Student: What surface does this nanobody cover on its target, a carrier domain-containing protein from Actinomycetes?

The target sequence is: MTTQTREDISSELLTFIRESFLAGDPEGELDADTPLLELGILNSLNTATLIAHLGERFGVHVPLMDVTATTFKSVRTLSEIVHESLSRK

The starting nanobody is: EVQLVESGGRLVRTGGSLRLSCAASGYTSTISAMGWFRQAPGKEREVVAAIRWKSGRTWYADSVKGRFTISRDNAKNTVYLQMNSLKPEDTAVYYCARLERYSRVIYPEGIYAYWGQGTQVTVSS

Predicted structure:
């Protein structure tokens, strides 16, 4: 399978979060740097849903105990982690 | 702890102008939006204007459009309300409020967690 670019991964994650957690974000407040944890976009339930999505879509498995304020801060940091994981294969 | 302090409310004549300000004090976390609300005697509190903190996108109640302008200074964690062409109907206690969480829309008062004590604006005939 061709490894996606970080930008491709970022776009997919933005779409997933927008549609799954933000009812489409009609005023366009979500971007790659939006602080997901600080704004409550990610909570314990939504984070678990996102982790499941990473496994299903990308084959990337993040144990819940490895979730940190740094790694799940934003779509930018998430896309970097996913891209790095896929690139090491 | 976050505390919001409004200032600038006073007595003005019909047609006059006022500028309200509201500064956060204490430790502050991420601001999603800030809003101005008002409550006239015997009436329910109503939204006046709101502003998304990062983007600066604004929302105004129909009764104040073209007369009031909300703005913010991100560096000072301060929101402003410039009120022009004031009418007796604008007489109310004006409250600032702070939204910390993402919301699809920013005008409902029920999503705002932090509120100031209010500042009285009185517009005389």
């Amino acid at each position: 399978m061709t490894t996606q670019t970080r930008e491709d991964i970022s776009s997919e994650l933005l779409t997933f979060i927008r549609e799954s957690f933000l009812a489409g974000d009609p005023e366009g407040e979500l971007d790659a740097d939006t602080p997901l944890l600080e704004l409550g976009i990610l909570n314990s339930l939504n984070t678990a849903t996102l982790i499941a999505h990473l496994g299903e879509r990308f084959g990337v498995h993040v144990p819940l105990m490895d979730v940190t304020a740094t790694t799940f801060k934003s779509v930018r940091t998430l896309s970097e982690i996913v891209h790095e994981s896929l690139s090491r294969k | 702890e976050v505390q919001l302090v409004e200032s600038g409310g006073r007595l003005v004549r019909t047609g006059g102008s006022l500028r309200l300000s509201c500064a956060a004090s204490g430790y502050t976390s991420t601001i999603s939006a800030m809003g101005w609300f008002r409550q006239a005697p015997g009436k329910e509190r109503e939204v006046v204007a709101a502003i998304r903190w990062k983007s600066g996108r604004t929302w105004y109640a129909d009764s104040v459009k073209g007369r009031f302008t909300i703005s913010r200074d991100n560096a000072k964690n301060t929101v402003y309300l410039q009120m022009n062409s004031l009418k007796p109907e604008d007489t109310a206690v004006y409250y600032c409020a702070r939204l910390e969480r993402y919301s699809r829309v920013i005008y409902p008062e029920g999503i705002y967690a932090y509120w100031g004590q209010g500042t009285q604006v009185t517009v005389s005939s």

Tutor: It covers loops and a little helix, where the target's acidic D25, E27, E29, D31 and E38 lie among nonpolar L22, A23, P26, P35, L39 and I41. All the structures and binding effects we discuss are predicted rather than measured.

Student: What happens with E to D at position 100 and R to L at position 104, in the binder's CDR3 loop?

Tutor: This mutant scores above the start and becomes the working design. L104 keeps arginine's contact with target P26 and adds A23, plausibly a good nonpolar match. Either acid at position 100 only grazes target E38 and L39. Neither substitution can take the credit alone.

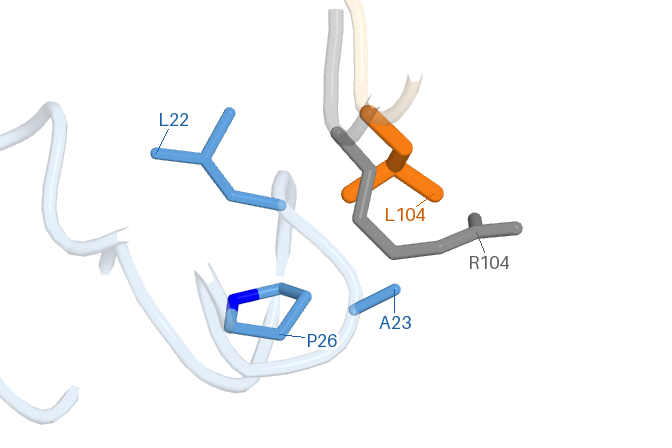
R to L at position 104 near target L22, A23 and P26, with the old side chain gray, the new orange and target residues blue. Throughout, dashed lines are the polar contacts of just the one model drawn; the text goes by what most predictions agree on, which may be fewer bonds.

Student: And T to S at position 30, in CDR1?

Tutor: It scores far below the working design. Threonine rests against target P35 and L39 and hydrogen-bonds to E38, while the mutant cannot be placed reliably. Serine keeps the hydroxyl, so threonine's methyl group probably matters.

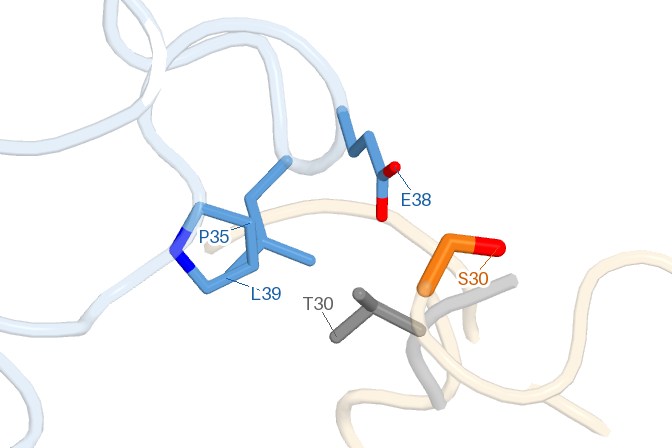
T to S at position 30, with target P35, E38 and L39.

Student: What about Y to K at position 102, in CDR3?

Tutor: That is predicted to weaken binding greatly. Tyrosine lies against target L22, D25, E29 and I41, hydrogen-bonds to D25 and pairs its backbone with that of L39. The mutant's pose is uncertain, but a flexible cation apparently cannot replace the ring and hydroxyl, even among acids.

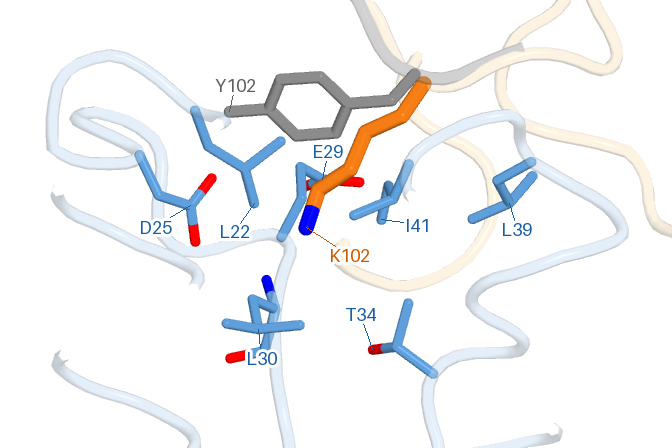
Y to K at position 102, overlaid on the earlier pose near target L22, D25, E29 and I41.

Student: How does R to N at position 52, in CDR2, fare?

Tutor: It scores far below the working design. Arginine lies along target E27 and E29, forming a salt bridge with E27. No dependable pose emerges for asparagine, which presumably lacks the necessary reach and charge.

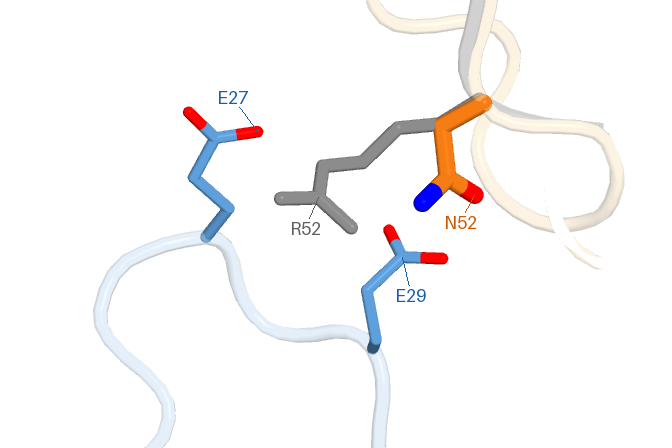
R to N at position 52, overlaid on the earlier pose beside target E27 and E29.

Student: And K to Y at position 54, in the same loop?

Tutor: Predicted binding weakens sharply. Lysine forms a salt bridge with target D31, which neutral tyrosine cannot do. That is the likely cost, though the mutant's placement is unresolved.

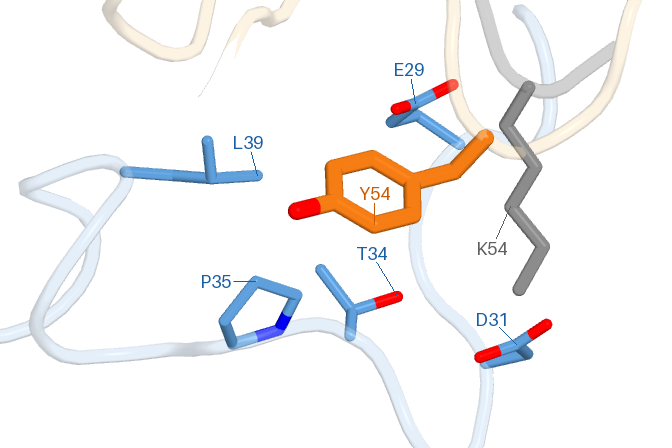
K to Y at position 54, near target E29, D31 and T34.

Student: What does T to R at position 30 do?

Tutor: This mutant scores far below the working design. It has no trustworthy pose. Arginine could in principle pair with target E38, but may be too bulky where threonine meets P35 and L39.

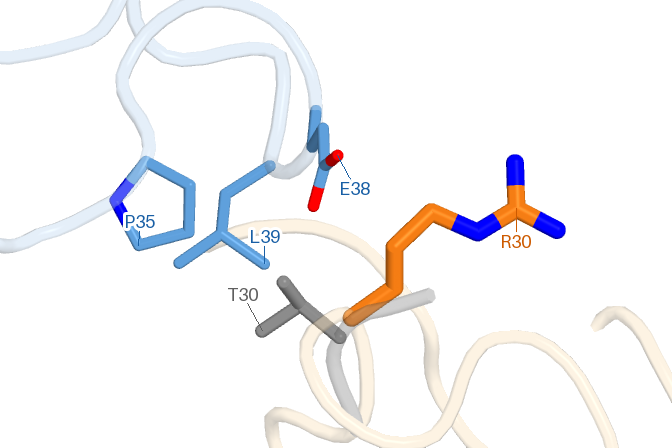
T to R at position 30, with target P35, E38 and L39.

Student: And S to T at position 32, in CDR1?

Tutor: It is predicted to strengthen binding and is carried forward. Both residues only brush target E29 and L39. Elsewhere, binder R52 trades packing against target E29 for a salt bridge, and binder S55 loses its hydrogen bond to that acid. The added methyl may act indirectly by adjusting the loops.

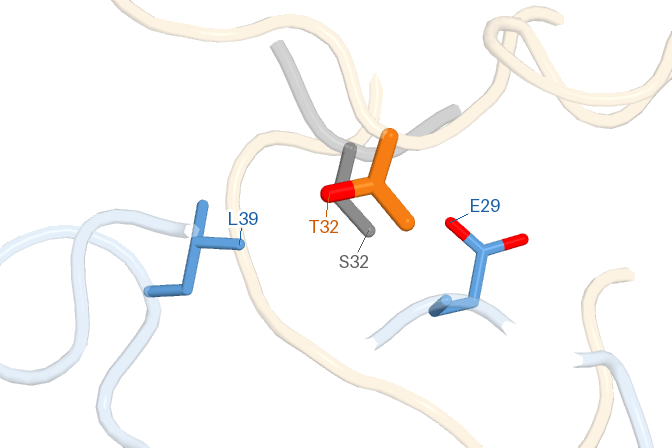
S to T at position 32, with target E29 and L39.

Student: What about Y to V at position 102?

Tutor: Valine scores far below the new working design. The pose is uncertain, but valine seems too short to span target L22, E29 and I41, and it has no hydroxyl for D25.

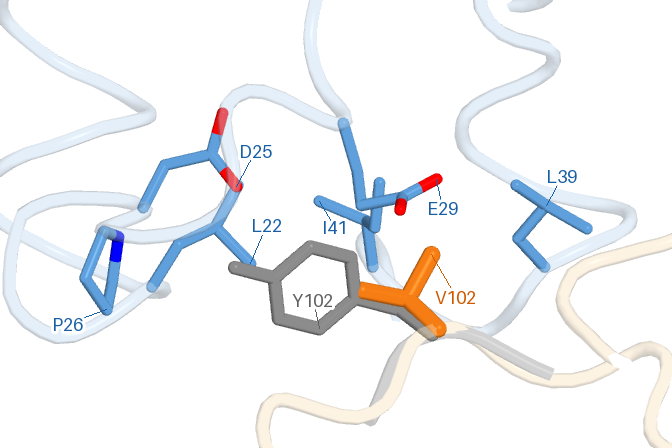
Y to V at position 102, overlaid on the earlier pose near target L22, D25, E29 and I41.

Student: And Y to F at position 102?

Tutor: This is predicted to weaken binding greatly. Phenylalanine still meets target L22, E29 and I41 and keeps the backbone bond to L39, but loses both packing and hydrogen bonding with D25. Since only the hydroxyl is removed, its bond to D25 looks important.

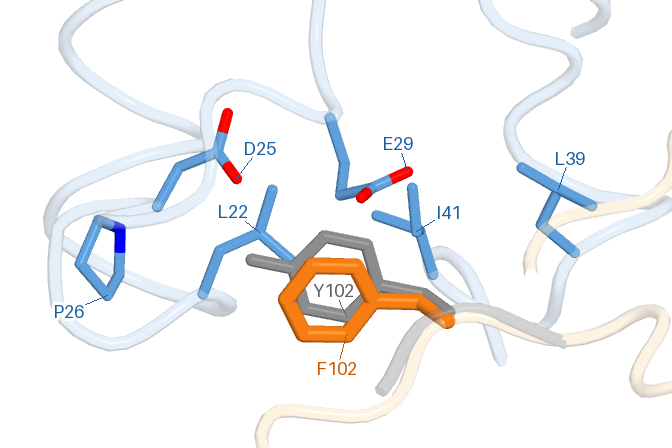
Y to F at position 102, near target L22, D25, E29 and I41.

Student: Suppose T to S at position 30 comes with T to A at position 32?

Tutor: The pair scores far below the working design. Both side chains shrink near target L39, and no reliable pose results. Serine was already costly alone, so alanine's share is unknown.

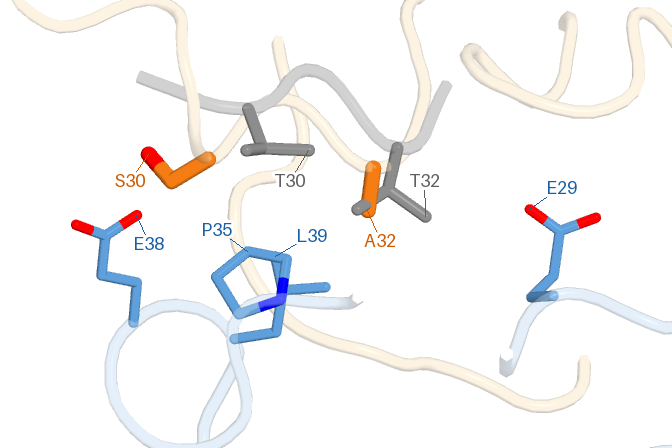
T to S at position 30 and T to A at position 32, with target E29, P35, E38 and L39.

Student: What follows from D to G at position 100?

Tutor: Binding is predicted to weaken greatly. Aspartate hardly reaches target E38 and L39, so its contacts don't explain this, and the mutant's placement is unclear. Glycine may make CDR3 too flexible.

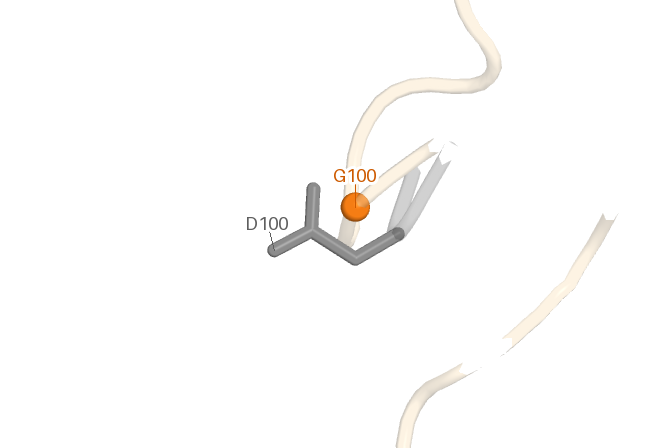
D to G at position 100, overlaid on the earlier pose, with no target residue close enough to draw.

Student: And T to K at position 30 with L to A at position 104?

Tutor: Together they score far below the working design. No convincing pose emerges. Lysine may disturb the fit against target P35, E38 and L39, and alanine offers less surface to A23 and P26, but the effects cannot be separated.

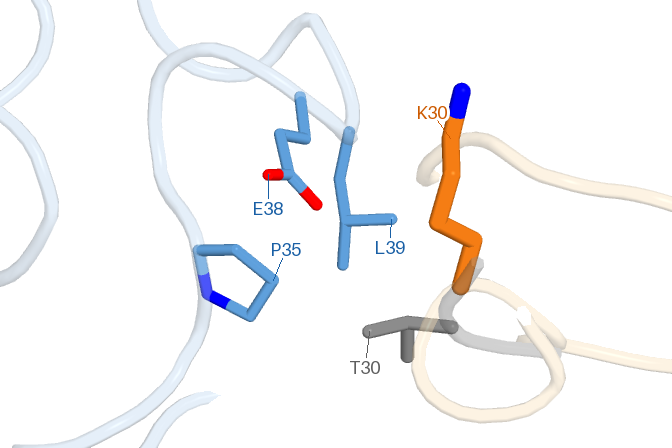
T to K at position 30, with target P35, E38 and L39.

Student: What does R to N at position 52 do now that the binder carries T32?

Tutor: Again it scores far below the working design. Arginine here bridges to both target E27 and E29. The mutant's pose remains unsettled, and losing those charge pairs is the likely reason for the drop.

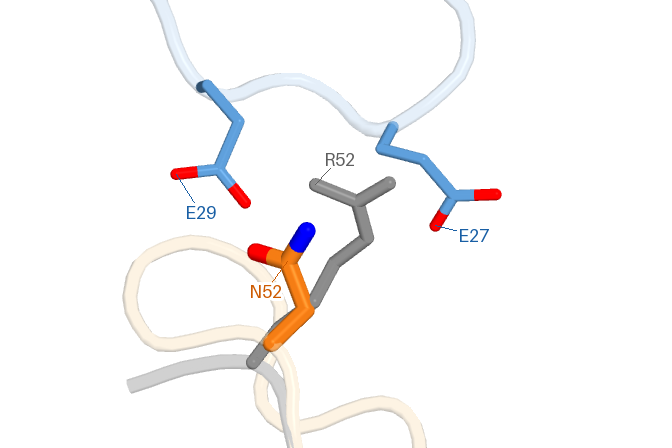
R to N at position 52, overlaid on the earlier pose beside target E27 and E29.

Student: How about R to I at position 101, in CDR3?

Tutor: It is predicted to weaken binding. Arginine only skims target E38, L39 and G40, whereas isoleucine settles against L39, so the contacts don't account for the loss. Perhaps positive charge helps near this acidic surface.

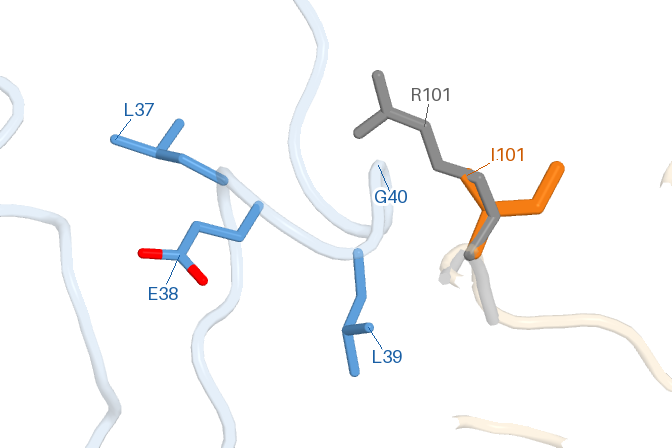
R to I at position 101, with target L37, E38, L39 and G40.

Student: And K to I at position 54?

Tutor: Isoleucine scores far below the working design. Like tyrosine, it leaves the pose uncertain and cannot form the salt bridge to target D31, which again suggests that charge matters here.

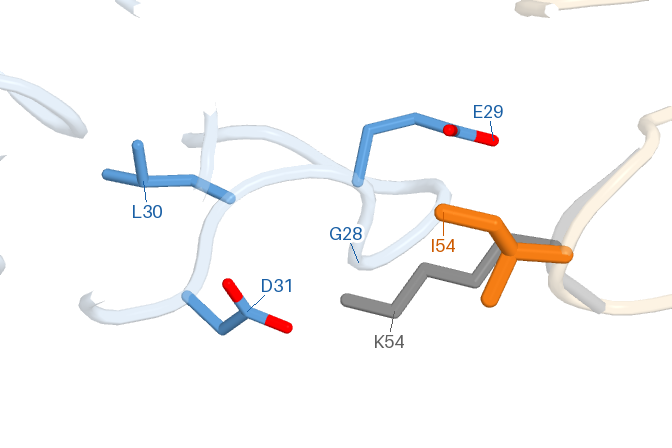
K to I at position 54, overlaid on the earlier pose near target G28, E29 and D31.

Student: What about T to I at position 30 with Y to F at position 102?

Tutor: The combination greatly weakens predicted binding. Binder I30 keeps target L39 but loses P35 and the hydrogen bond to E38, while binder F102 loses target D25. Binder T32 gains packing against target L39. Phenylalanine was very costly alone, so isoleucine's contribution is unclear.

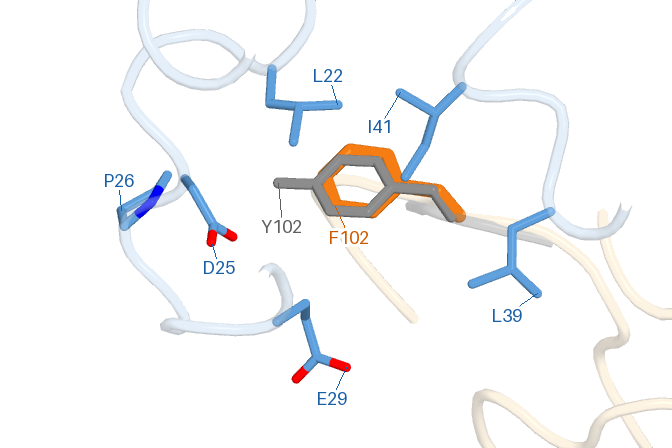
Y to F at position 102, near target L22, D25, L39 and I41.

Student: And D to I at position 100?

Tutor: It scores about level with the working design, which keeps aspartate. Both residues merely graze target E38 and L39. Taken with glycine's result, this suggests that having a side chain matters more than its charge.

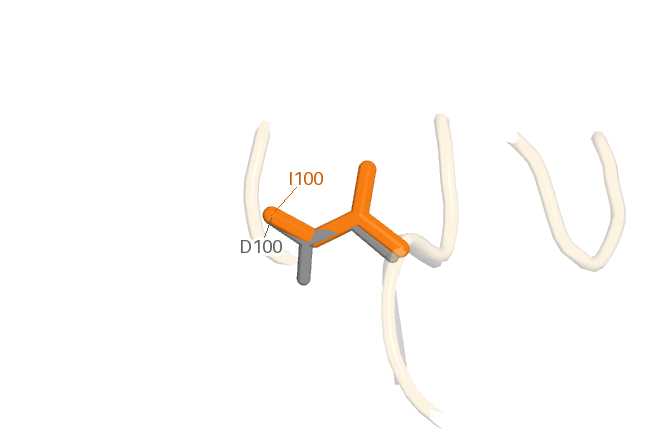
D to I at position 100, with no target residue close enough to draw.

Student: What does S to F at position 29, in CDR1, do?

Tutor: It scores above the working design and is kept. Serine brushes target E38, and phenylalanine makes no lasting target contact. However, binder Y27 and T30 now press against target E38, with Y27 also hydrogen-bonding to it, while binder L104 loses target A23. The ring may help by reshaping CDR1.

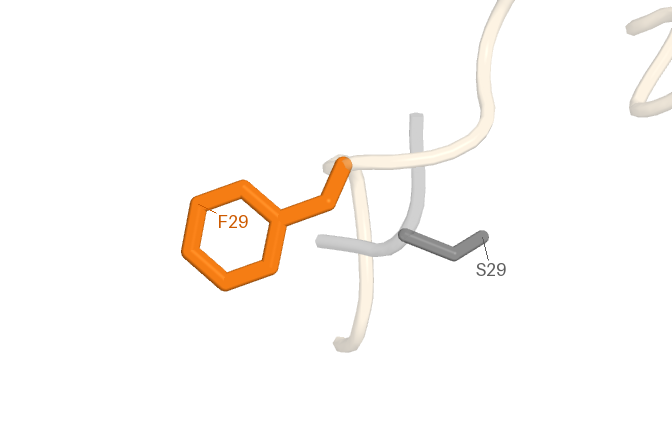
S to F at position 29, with the old binder overlaid on the new pose and no target residue close enough to draw.

Student: Which design is best overall?

Tutor: The one carrying F29, T32, D100 and L104. It scores far above the start, and its predicted interface is moderately confident.

Its sequence is: EVQLVESGGRLVRTGGSLRLSCAASGYTFTITAMGWFRQAPGKEREVVAAIRWKSGRTWYADSVKGRFTISRDNAKNTVYLQMNSLKPEDTAVYYCARLDRYSLVIYPEGIYAYWGQGTQVTVSS

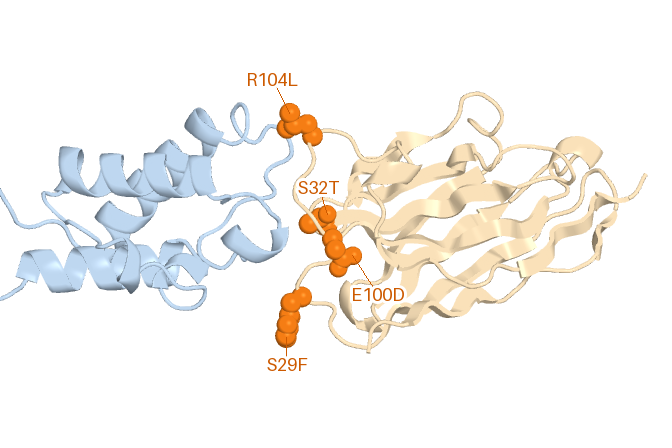
The final complex, with the target pale blue, the binder pale orange and side chains differing from the start as orange spheres.

Student: So what does this target want from a binder?

Tutor: The predictions favor tyrosine at binder position 102, with its ring against target L22, E29 and I41 and a hydrogen bond to D25. They also favor long, positive side chains in CDR2: R52 for target E27 and E29, and K54 for target D31. Binder R57 pairs with target E27 too, though no mutant tests it.

Around target E38 and L39, they favor the binder's compact T30 and T32, alongside Y27 and R101, with F29 probably helping indirectly. Binder L104 offers a nonpolar partner for target P26, although its benefit is never isolated, and position 100 accepts aspartate or isoleucine.

They argue against removing the hydroxyl or ring at binder position 102, neutral residues at 52 or 54, serine or arginine at 30, isoleucine at 101 and glycine at 100.